Side-chain swaps in an antibody against a bacterial cytoplasmic protein

The starting design is an antibody Fv, with a heavy chain (HC) and a light chain (LC), modelled against a bacterial cytoplasmic protein, possibly one domain of it. All structures and binding effects here are computed, not measured.

Target: MDKNDWRLTNQEKYLFGKTLTLKKFIPTKTDHEHCEFCWQKIVDENHPDIIREAYTTNDEYYWVCPDCYNDFKEMFKWK

Starting design: VH: QVQLQESGGDLVKPGGSLRLSCAASGFTFSDYGMNWVRQAPGKGLEWLSSIDRYGEVINYADSVKGRFTISRDNAKNSLYLQMNSLRAEDTAVYYCARDLSESRGSITLAYWGQGTLVTVSS VL: QSALTQPPSASGSPGQSVTISCTGTSSNARFMNYVSWYQQHPGKAPKLMIYEVSNRPSGVPDRFSGSKSGNTASLTVSGLQAEDEADYFCSSLEPPNILVFGGGTKLTVL

Backbone model:
């Protein structure tokens, strides 16, 4: 709930009220993605510190890691 | 083959305005993020702005925020930079550049145009 | 003032190896995994040589390599050739969603 969180910029302009679905990242067109808030990499690699599943929009263009999803889901009214 | 062609560079007086264009071909323009980068004569590279495939996520360097506006027209395969309140220090070659991949998180500029010269002088 | 610091110049003789450094600030440390390197010959647009620290795009000779230790990324040019004489720029992410370039290094082949 910190309004001065360094992860927050102008994401409300494109993510407020969106439906985000938890999906496993499948590297068909790209070999990785990034969280829209913390920029942590989302990639299909088997490593303890690697994010392989994250919340995404229907077109799978914007991704939100699980931690940022939980931190901001009420602020952004994600469905 | 990926091609990017900048145009609209000109001589302009301080305080003036100029609009740069970048025509894209050889790839699906609407799938990629785009960037503007400039280089003052004899100086290094300065990233100016980026825009995602939908025109929803837009970022600016502090040096141009409030004066420059990036936009795109995906139907025309074109990227634009509207430059207002121009200053002598805006004199530079301006490049458009495409991201390496379709990924939203791509920050690698794999393809560059040849640049267009903007000169701001009395 | 760039968040990425490069030496202004570097030099080497043909056949030698030269390493160019790119040092981020302490606040940049977590983003040094996103360093790219660009080569620029006079009058030409920059060319991507290395991305994400060590990946080489197709068409870039394998004598160009990249690495990172802590907050410093390095570009190494081995088997130095006259055509390698150029300006070299590093870049990285500077949060949030801002790309930044280093000040550049002029590589001279002696």
């Amino acid at each position: 709930m910190d309004k001065n969180d360094w992860r927050l910029t102008n994401q409300e302009k494109y993510l407020f009220g969106k439906t985000l679905t938890l999906k496993k990242f499948i590297p068909t067109k790209t070999d990785h993605e990034h969280c829209e808030f913390c920029w942590q990499k989302i990639v299909d690699e088997n490593h303890p510190d690697i994010i392989r599943e994250a919340y995404t929009t229907n077109d799978e263009y914007y991704w939100v890691c699980p931690d940022c999803y939980n931190d901001f889901k009420e602020m952004f009214k994600w469905k | 083959q990926v091609q990017l062609q900048e145009s609209g560079g000109d001589l302009v007086k301080p305080g003036g305005s100029l609009r740069l264009s970048c025509a894209a071909s050889g790839f699906t323009f609407s799938d990629y993020g785009m960037n503007w980068v400039r280089q003052a004569p004899g100086k290094g590279l300065e990233w100016l702005s980026s825009i995602d495939r939908y025109g929803e996520v837009i970022n600016y360097a502090d040096s141009v925020k409030g004066r420059f506006t990036i936009s795109r027209d995906n139907a025309k395969n074109s990227l634009y930079l509207q430059m207002n309140s121009l200053r002598a220090e805006d004199t530079a070659v301006y490049y458009c550049a495409r991201d390496l991949s379709e990924s939203r998180g791509s920050i690698t500029l794999a393809y560059w145009g040849q640049g267009t010269l903007v000169t701001v002088s009395s | 003032q760039s968040a990425l610091t490069q030496p202004p110049s570097a030099s080497g003789s043909p056949g030698q190896s030269v390493t160019i450094s790119c040092t981020g600030t302490s606040s940049n440390a977590r983003f040094m995994n996103y360093v790219s390197w660009y080569q620029q010959h006079p009058g030409k647009a920059p060319k991507l040589m290395i991305y994400e620290v060590s990946n080489r795009p197709s068409g870039v000779p394998d004598r160009f390599s990249g690495s990172k230790s802590g907050n410093t990324a390095s570009l190494t040019v081995s088997g130095l050739q006259a055509e390698d004489e150029a300006d070299y720029f590093c870049s990285s992410l500077e949060p949030p969603n801002i790309l930044v370039f280093g000040g550049g290094t002029k590589l001279t082949v002696l």

Numbering runs sequentially along each chain, not by an antibody scheme. CDR-H2 lies against target Y14, D59, Y61 and Y62, while HC R104 in CDR-H3 forms a salt bridge with target E36. HC I107, LC L93 and LC N97 gather around target W39, and LC R30 rests on target W6.

1. HC Y54W + LC Y34S is predicted to diminish binding sharply. In CDR-H2, HC Y54 hydrogen-bonds to target D59; in CDR-L1, LC Y34 bonds to the backbone of target W39. Both bonds are plausibly at risk, but the candidate cannot be placed reliably, and the starting design stays.

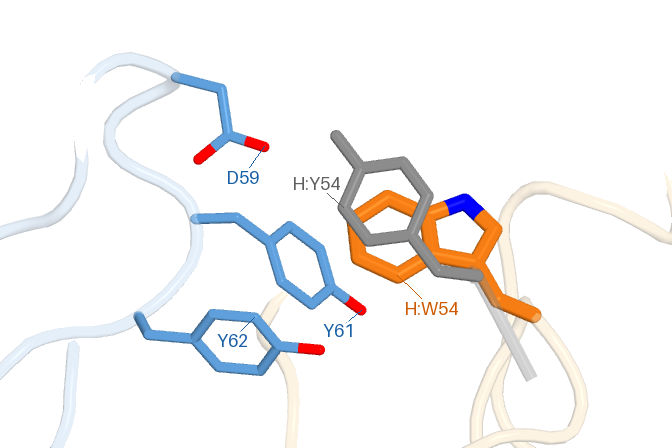
HC Y54W with target D59, Y61 and Y62, showing the old side chain in gray, the new in orange and the target in blue. These views use one predicted model apiece and draw its polar contacts as dashes; the description keeps to bonds found in a majority of the models.

2. HC R53K is expected to enhance affinity and becomes the best design so far. Either residue at this CDR-H2 position lies against target Y61 and hydrogen-bonds to it through the binder's backbone. Lysine keeps the positive charge on a smaller tip, but the unchanged contacts do not explain the gain.

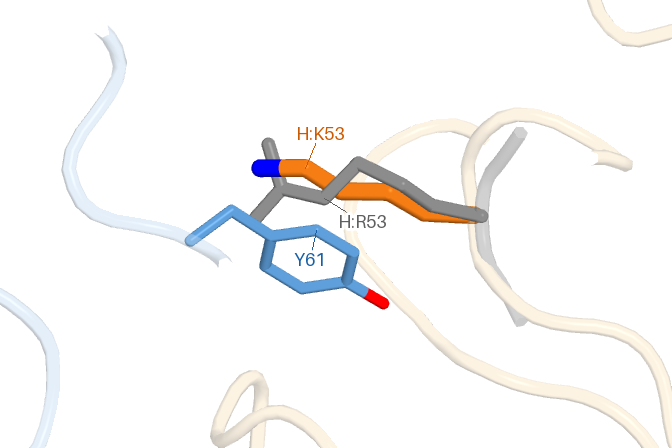
HC R53K beside target Y61.

3. With HC K53P + LC R30Y, predicted affinity falls steeply. No dependable binding arrangement emerges. Proline lacks a backbone NH and may distort CDR-H2 where it meets target Y61, although replacing the CDR-L1 arginine on target W6 could also contribute.

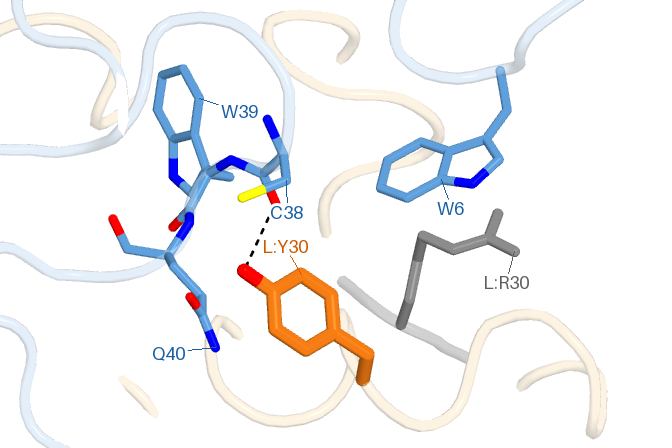
LC R30Y near target W6, C38, W39 and Q40.

4. HC E102R + HC S103L is expected to be a much weaker binder. In CDR-H3, HC E102 lies against target K29, and HC S103 bonds to the backbone of target H32. Putting a positive charge beside lysine and removing a small hydroxyl side chain could both hurt, but the new complex is too uncertain to tell.

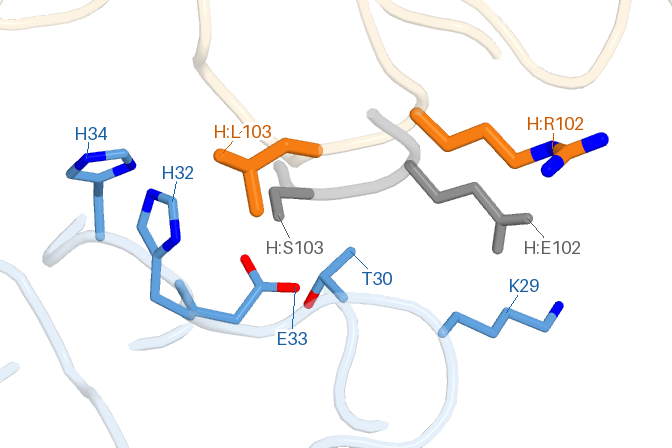
HC E102R + HC S103L with target K29, T30, H32, E33 and H34.

5. Predicted affinity is far lower for HC R104T + LC R30N. The threonine still touches target Y61 and Y62, but a hydrogen bond replaces the salt bridge to target E36, and the backbone bond to target E33 disappears. LC N30 loses hold of target W6. A new contact between LC F31 and target W39 apparently cannot compensate.

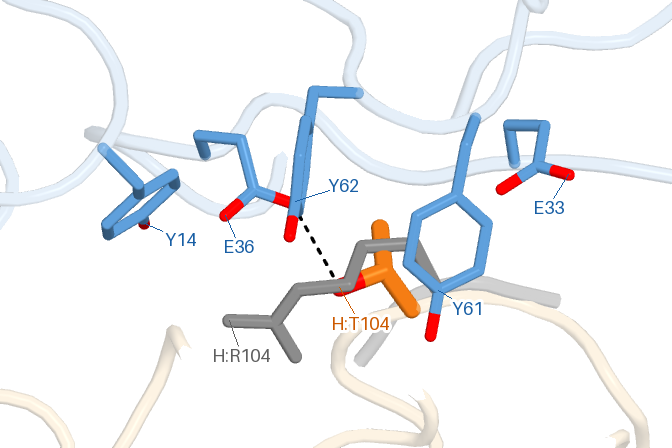
HC R104T among target Y14, E33, E36, Y61 and Y62.

6. HC K53M + LC R30W is expected to reduce affinity greatly. Methionine keeps the contacts with target Y61, while tryptophan touches target W6 and Q40 and bonds to the backbone of target C38. HC R104 gains a backbone bond to target H34, but the bonds from HC I58 to target N10 and HC S103 to target H32 vanish. Those losses, or the removal of positive charge, may outweigh the added contacts.

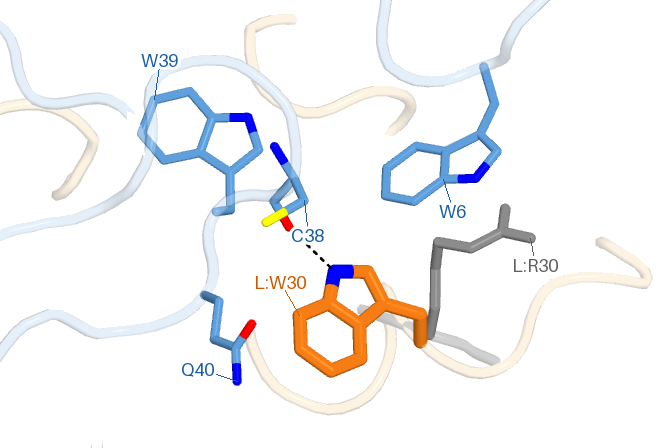
LC R30W with target W6, C38, W39 and Q40.

7. Predicted affinity falls with HC I58S + LC P96W. The CDR-H2 serine preserves the backbone bond to target N10. In CDR-L3, proline nestles against target W6 and W39, whereas tryptophan only grazes target L8 and T9, and LC N97 loses contact with target T9. The compact ring probably fits better, though the swaps are not separated here.

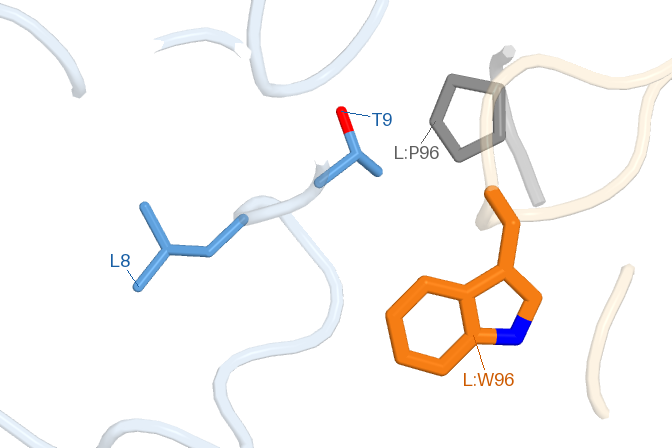
LC P96W near target L8 and T9, with the old binder laid onto the new pose.

8. HC D52W + LC R30F is predicted to diminish binding severely. HC D52, in CDR-H2, touches target Y61 and hydrogen-bonds to target Y62, while LC R30 rests on target W6. A bulky tryptophan may crowd those tyrosines, but without a trustworthy structure the cause remains open.

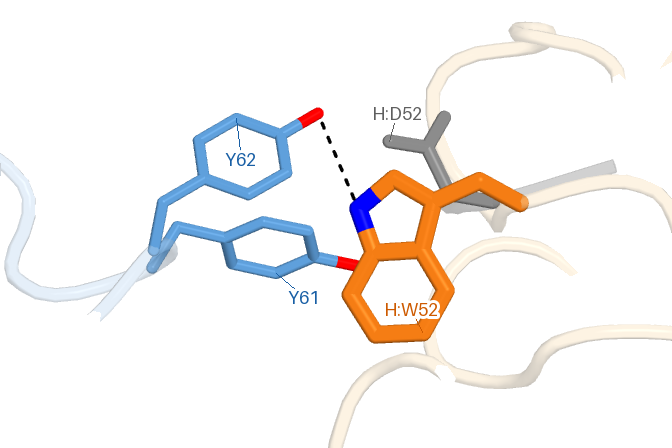
HC D52W beside target Y61 and Y62.

9. LC R30H alone is expected to reduce affinity. Arginine can lay its long chain and flat, charged tip against an aromatic ring, and here it meets target W6. Histidine makes no lasting target contact in this candidate, which likely accounts for the decline.

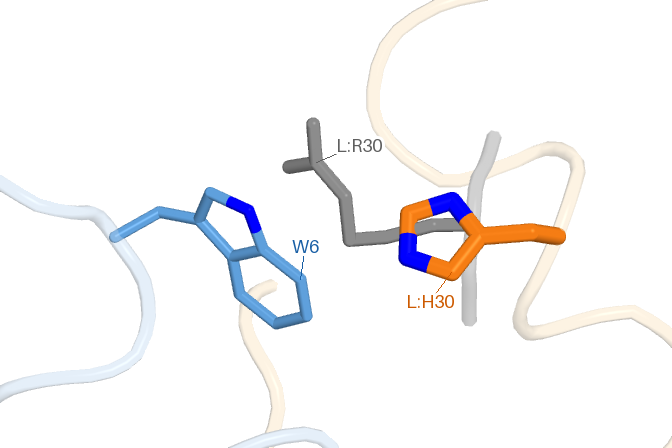
LC R30H beside target W6.

10. For HC K53Y + LC F31L, predicted affinity is much lower. The swaps replace the lysine against target Y61 and a CDR-L1 aromatic ring against target W6. Both patches may be disturbed, but the model finds no convincing placement from which to judge.

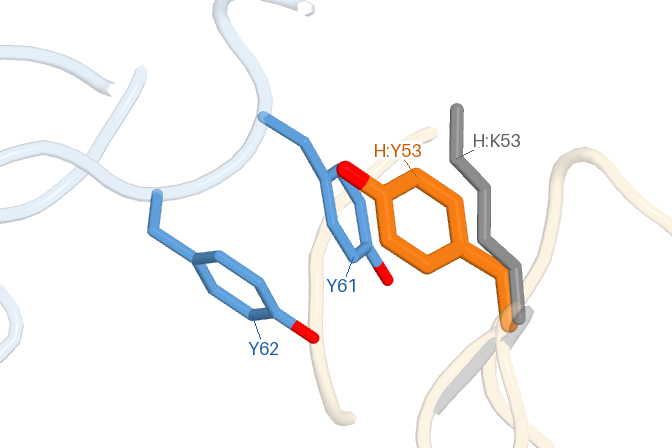
HC K53Y with target Y61 and Y62, the candidate laid onto the earlier design's pose.

11. LC P96E is expected to be a weaker binder. Glutamate gives up proline's contacts with target W6 and W39 and merely brushes target T9. LC R30 shifts from target W6 to target C38 and W39, and HC R104 loses its backbone bond to target E33. A flexible, charged side chain seems a poor substitute for proline against these tryptophans.

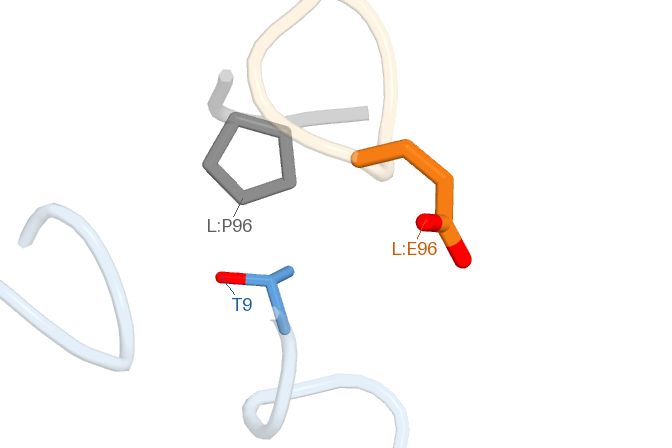
LC P96E near target T9, with the old binder laid onto the new pose.

12. HC Y54R + LC L93M is predicted to boost binding, and both swaps join HC R53K in the best design so far. Arginine turns the hydrogen bond with target D59 into a salt bridge and stays against target Y61. Methionine, like leucine, touches target W39 from CDR-L3. Nearby hydrogen bonds rearrange: HC D52 switches from target Y62 to Y61, HC E56 takes up target Y62, and HC K53 loses its backbone bond. The charge pairing is a plausible cause, but neither swap is tested alone.

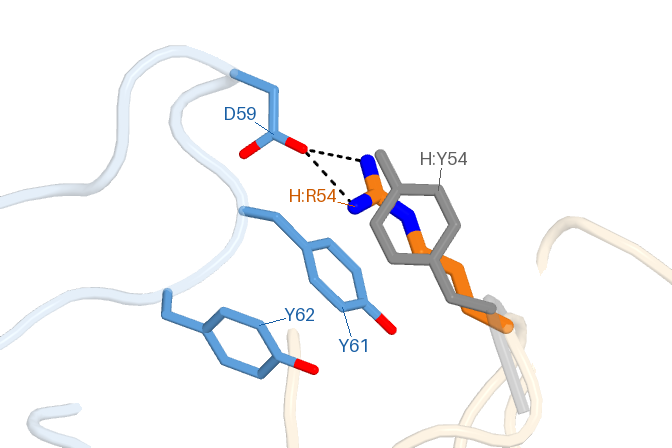
HC Y54R with target D59, Y61 and Y62.

13. With HC D52Y, predicted affinity falls a long way. Tyrosine abandons the bond to target Y61 and reaches target Y14 and E36, while HC V57 loses its contacts with target Y14 and Y62. The large ring appears to disrupt how CDR-H2 sits, despite making contacts of its own.

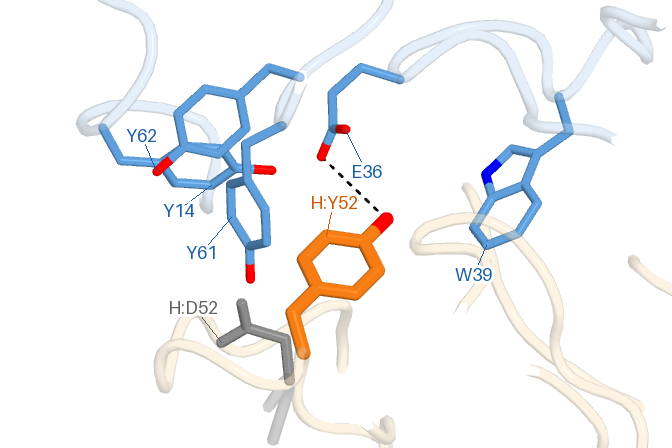
HC D52Y among target Y14, E36, W39, Y61 and Y62.

14. HC R104G is predicted to diminish binding. Glycine only skims target W39, losing the salt bridge to target E36, the backbone bond to target E33 and the contacts with target Y61 and Y62. LC Y34 also loses its bond to target W39. Arginine seems to suit this site by supplying both charge and reach.

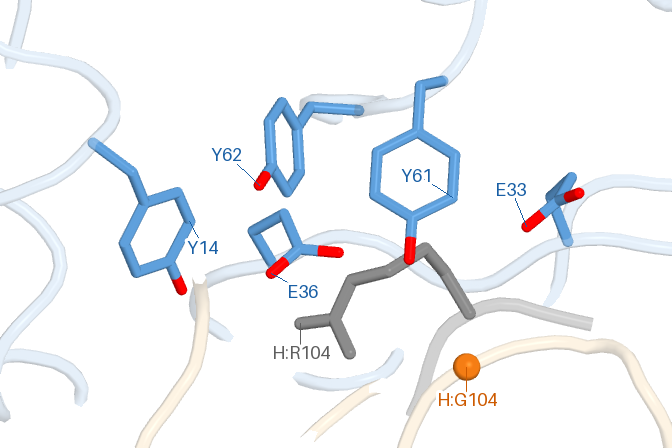
HC R104G with target Y14, E33, E36, Y61 and Y62.

15. Predicted affinity rises with LC R30H + LC P95N, making this the best design so far. Histidine now holds the contact with target W6. In CDR-L3, asparagine trades proline's contact with target T9 for a hydrogen bond to the backbone of target W6. HC G105 and LC F31 also gain contacts with target W39. Since LC R30H alone lowers predicted affinity in candidate 9, the asparagine may be what helps, although the swaps from candidate 12 are now present too.

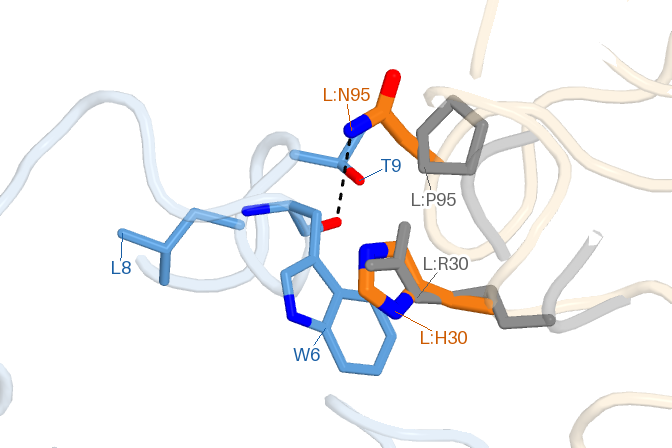
LC R30H + LC P95N with target W6, L8 and T9.

16. HC K53Y + HC R54F is expected to reduce affinity substantially. Both rings still touch target Y61, but the salt bridge to target D59 is gone, as is the backbone bond from HC R104 to target E33. Aromatic contact apparently cannot replace positive charge in this part of CDR-H2.

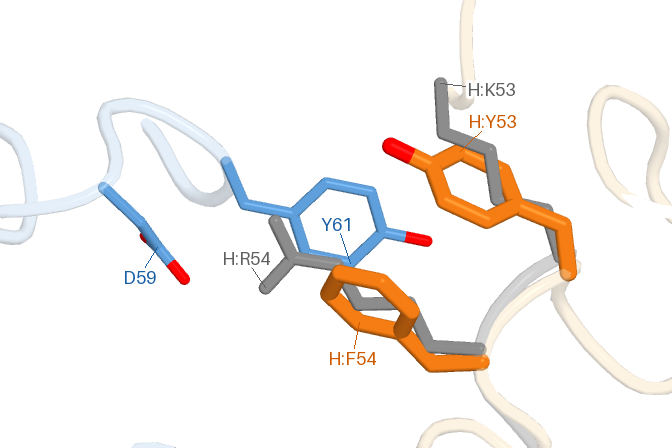
HC K53Y + HC R54F beside target D59 and Y61.

17. Predicted affinity is far lower with HC V57L + LC Y34S. In CDR-H2, leucine keeps valine's contact with target Y14 but loses target Y62. Serine still touches target W39 but loses the bond to its backbone and the contact with target H34, probably for lack of reach. LC P96 also leaves target W39. Either swap could be responsible.

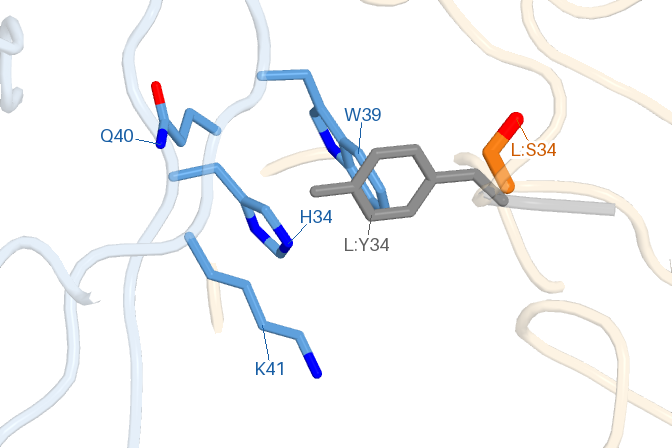
LC Y34S with target H34, W39, Q40 and K41.

The best design overall is candidate 15, carrying HC R53K + HC Y54R + LC R30H + LC L93M + LC P95N. Its interface is modelled with confidence, and its predicted affinity is far higher than the starting design's.

Final design: VH: QVQLQESGGDLVKPGGSLRLSCAASGFTFSDYGMNWVRQAPGKGLEWLSSIDKRGEVINYADSVKGRFTISRDNAKNSLYLQMNSLRAEDTAVYYCARDLSESRGSITLAYWGQGTLVTVSS VL: QSALTQPPSASGSPGQSVTISCTGTSSNAHFMNYVSWYQQHPGKAPKLMIYEVSNRPSGVPDRFSGSKSGNTASLTVSGLQAEDEADYFCSSMENPNILVFGGGTKLTVL

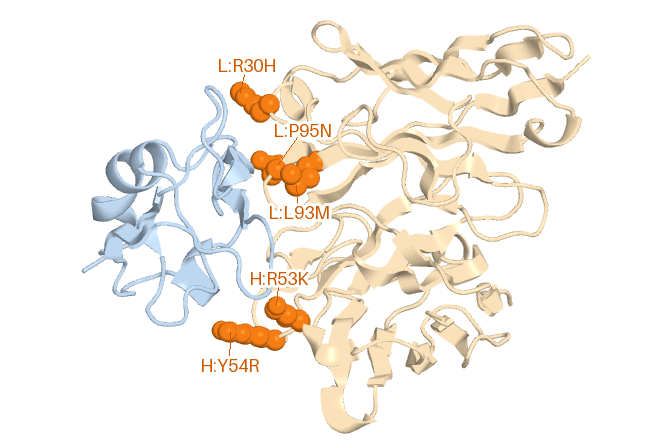
The whole final complex, with the target pale blue, the binder pale orange and side chains that differ from the start as orange spheres.

The predictions favor long, positive side chains where the target sets acidic residues beside tyrosines: HC R104 for target E36, HC R54 for target D59, and HC K53 against target Y61. Next to these, they favor keeping a small polar residue at HC 52 and the compact valine at HC 57.

Around target W6 and W39, they favor close nonpolar contact from LC F31, LC M93 and LC P96, with LC Y34 and LC N95 hydrogen-bonding to the target's backbone. Histidine at LC 30 is favored only in the design that also has LC N95. Single swaps support the choices at HC 52, HC 53, HC 104 and LC 96, while the others rest on paired swaps.

The predictions argue against bulky aromatics at HC 52, shortening HC R104, replacing LC P96 with a large or charged residue, and stripping the positive charges from CDR-H2. Added contacts are no guarantee of higher predicted affinity when established ones are lost along the way.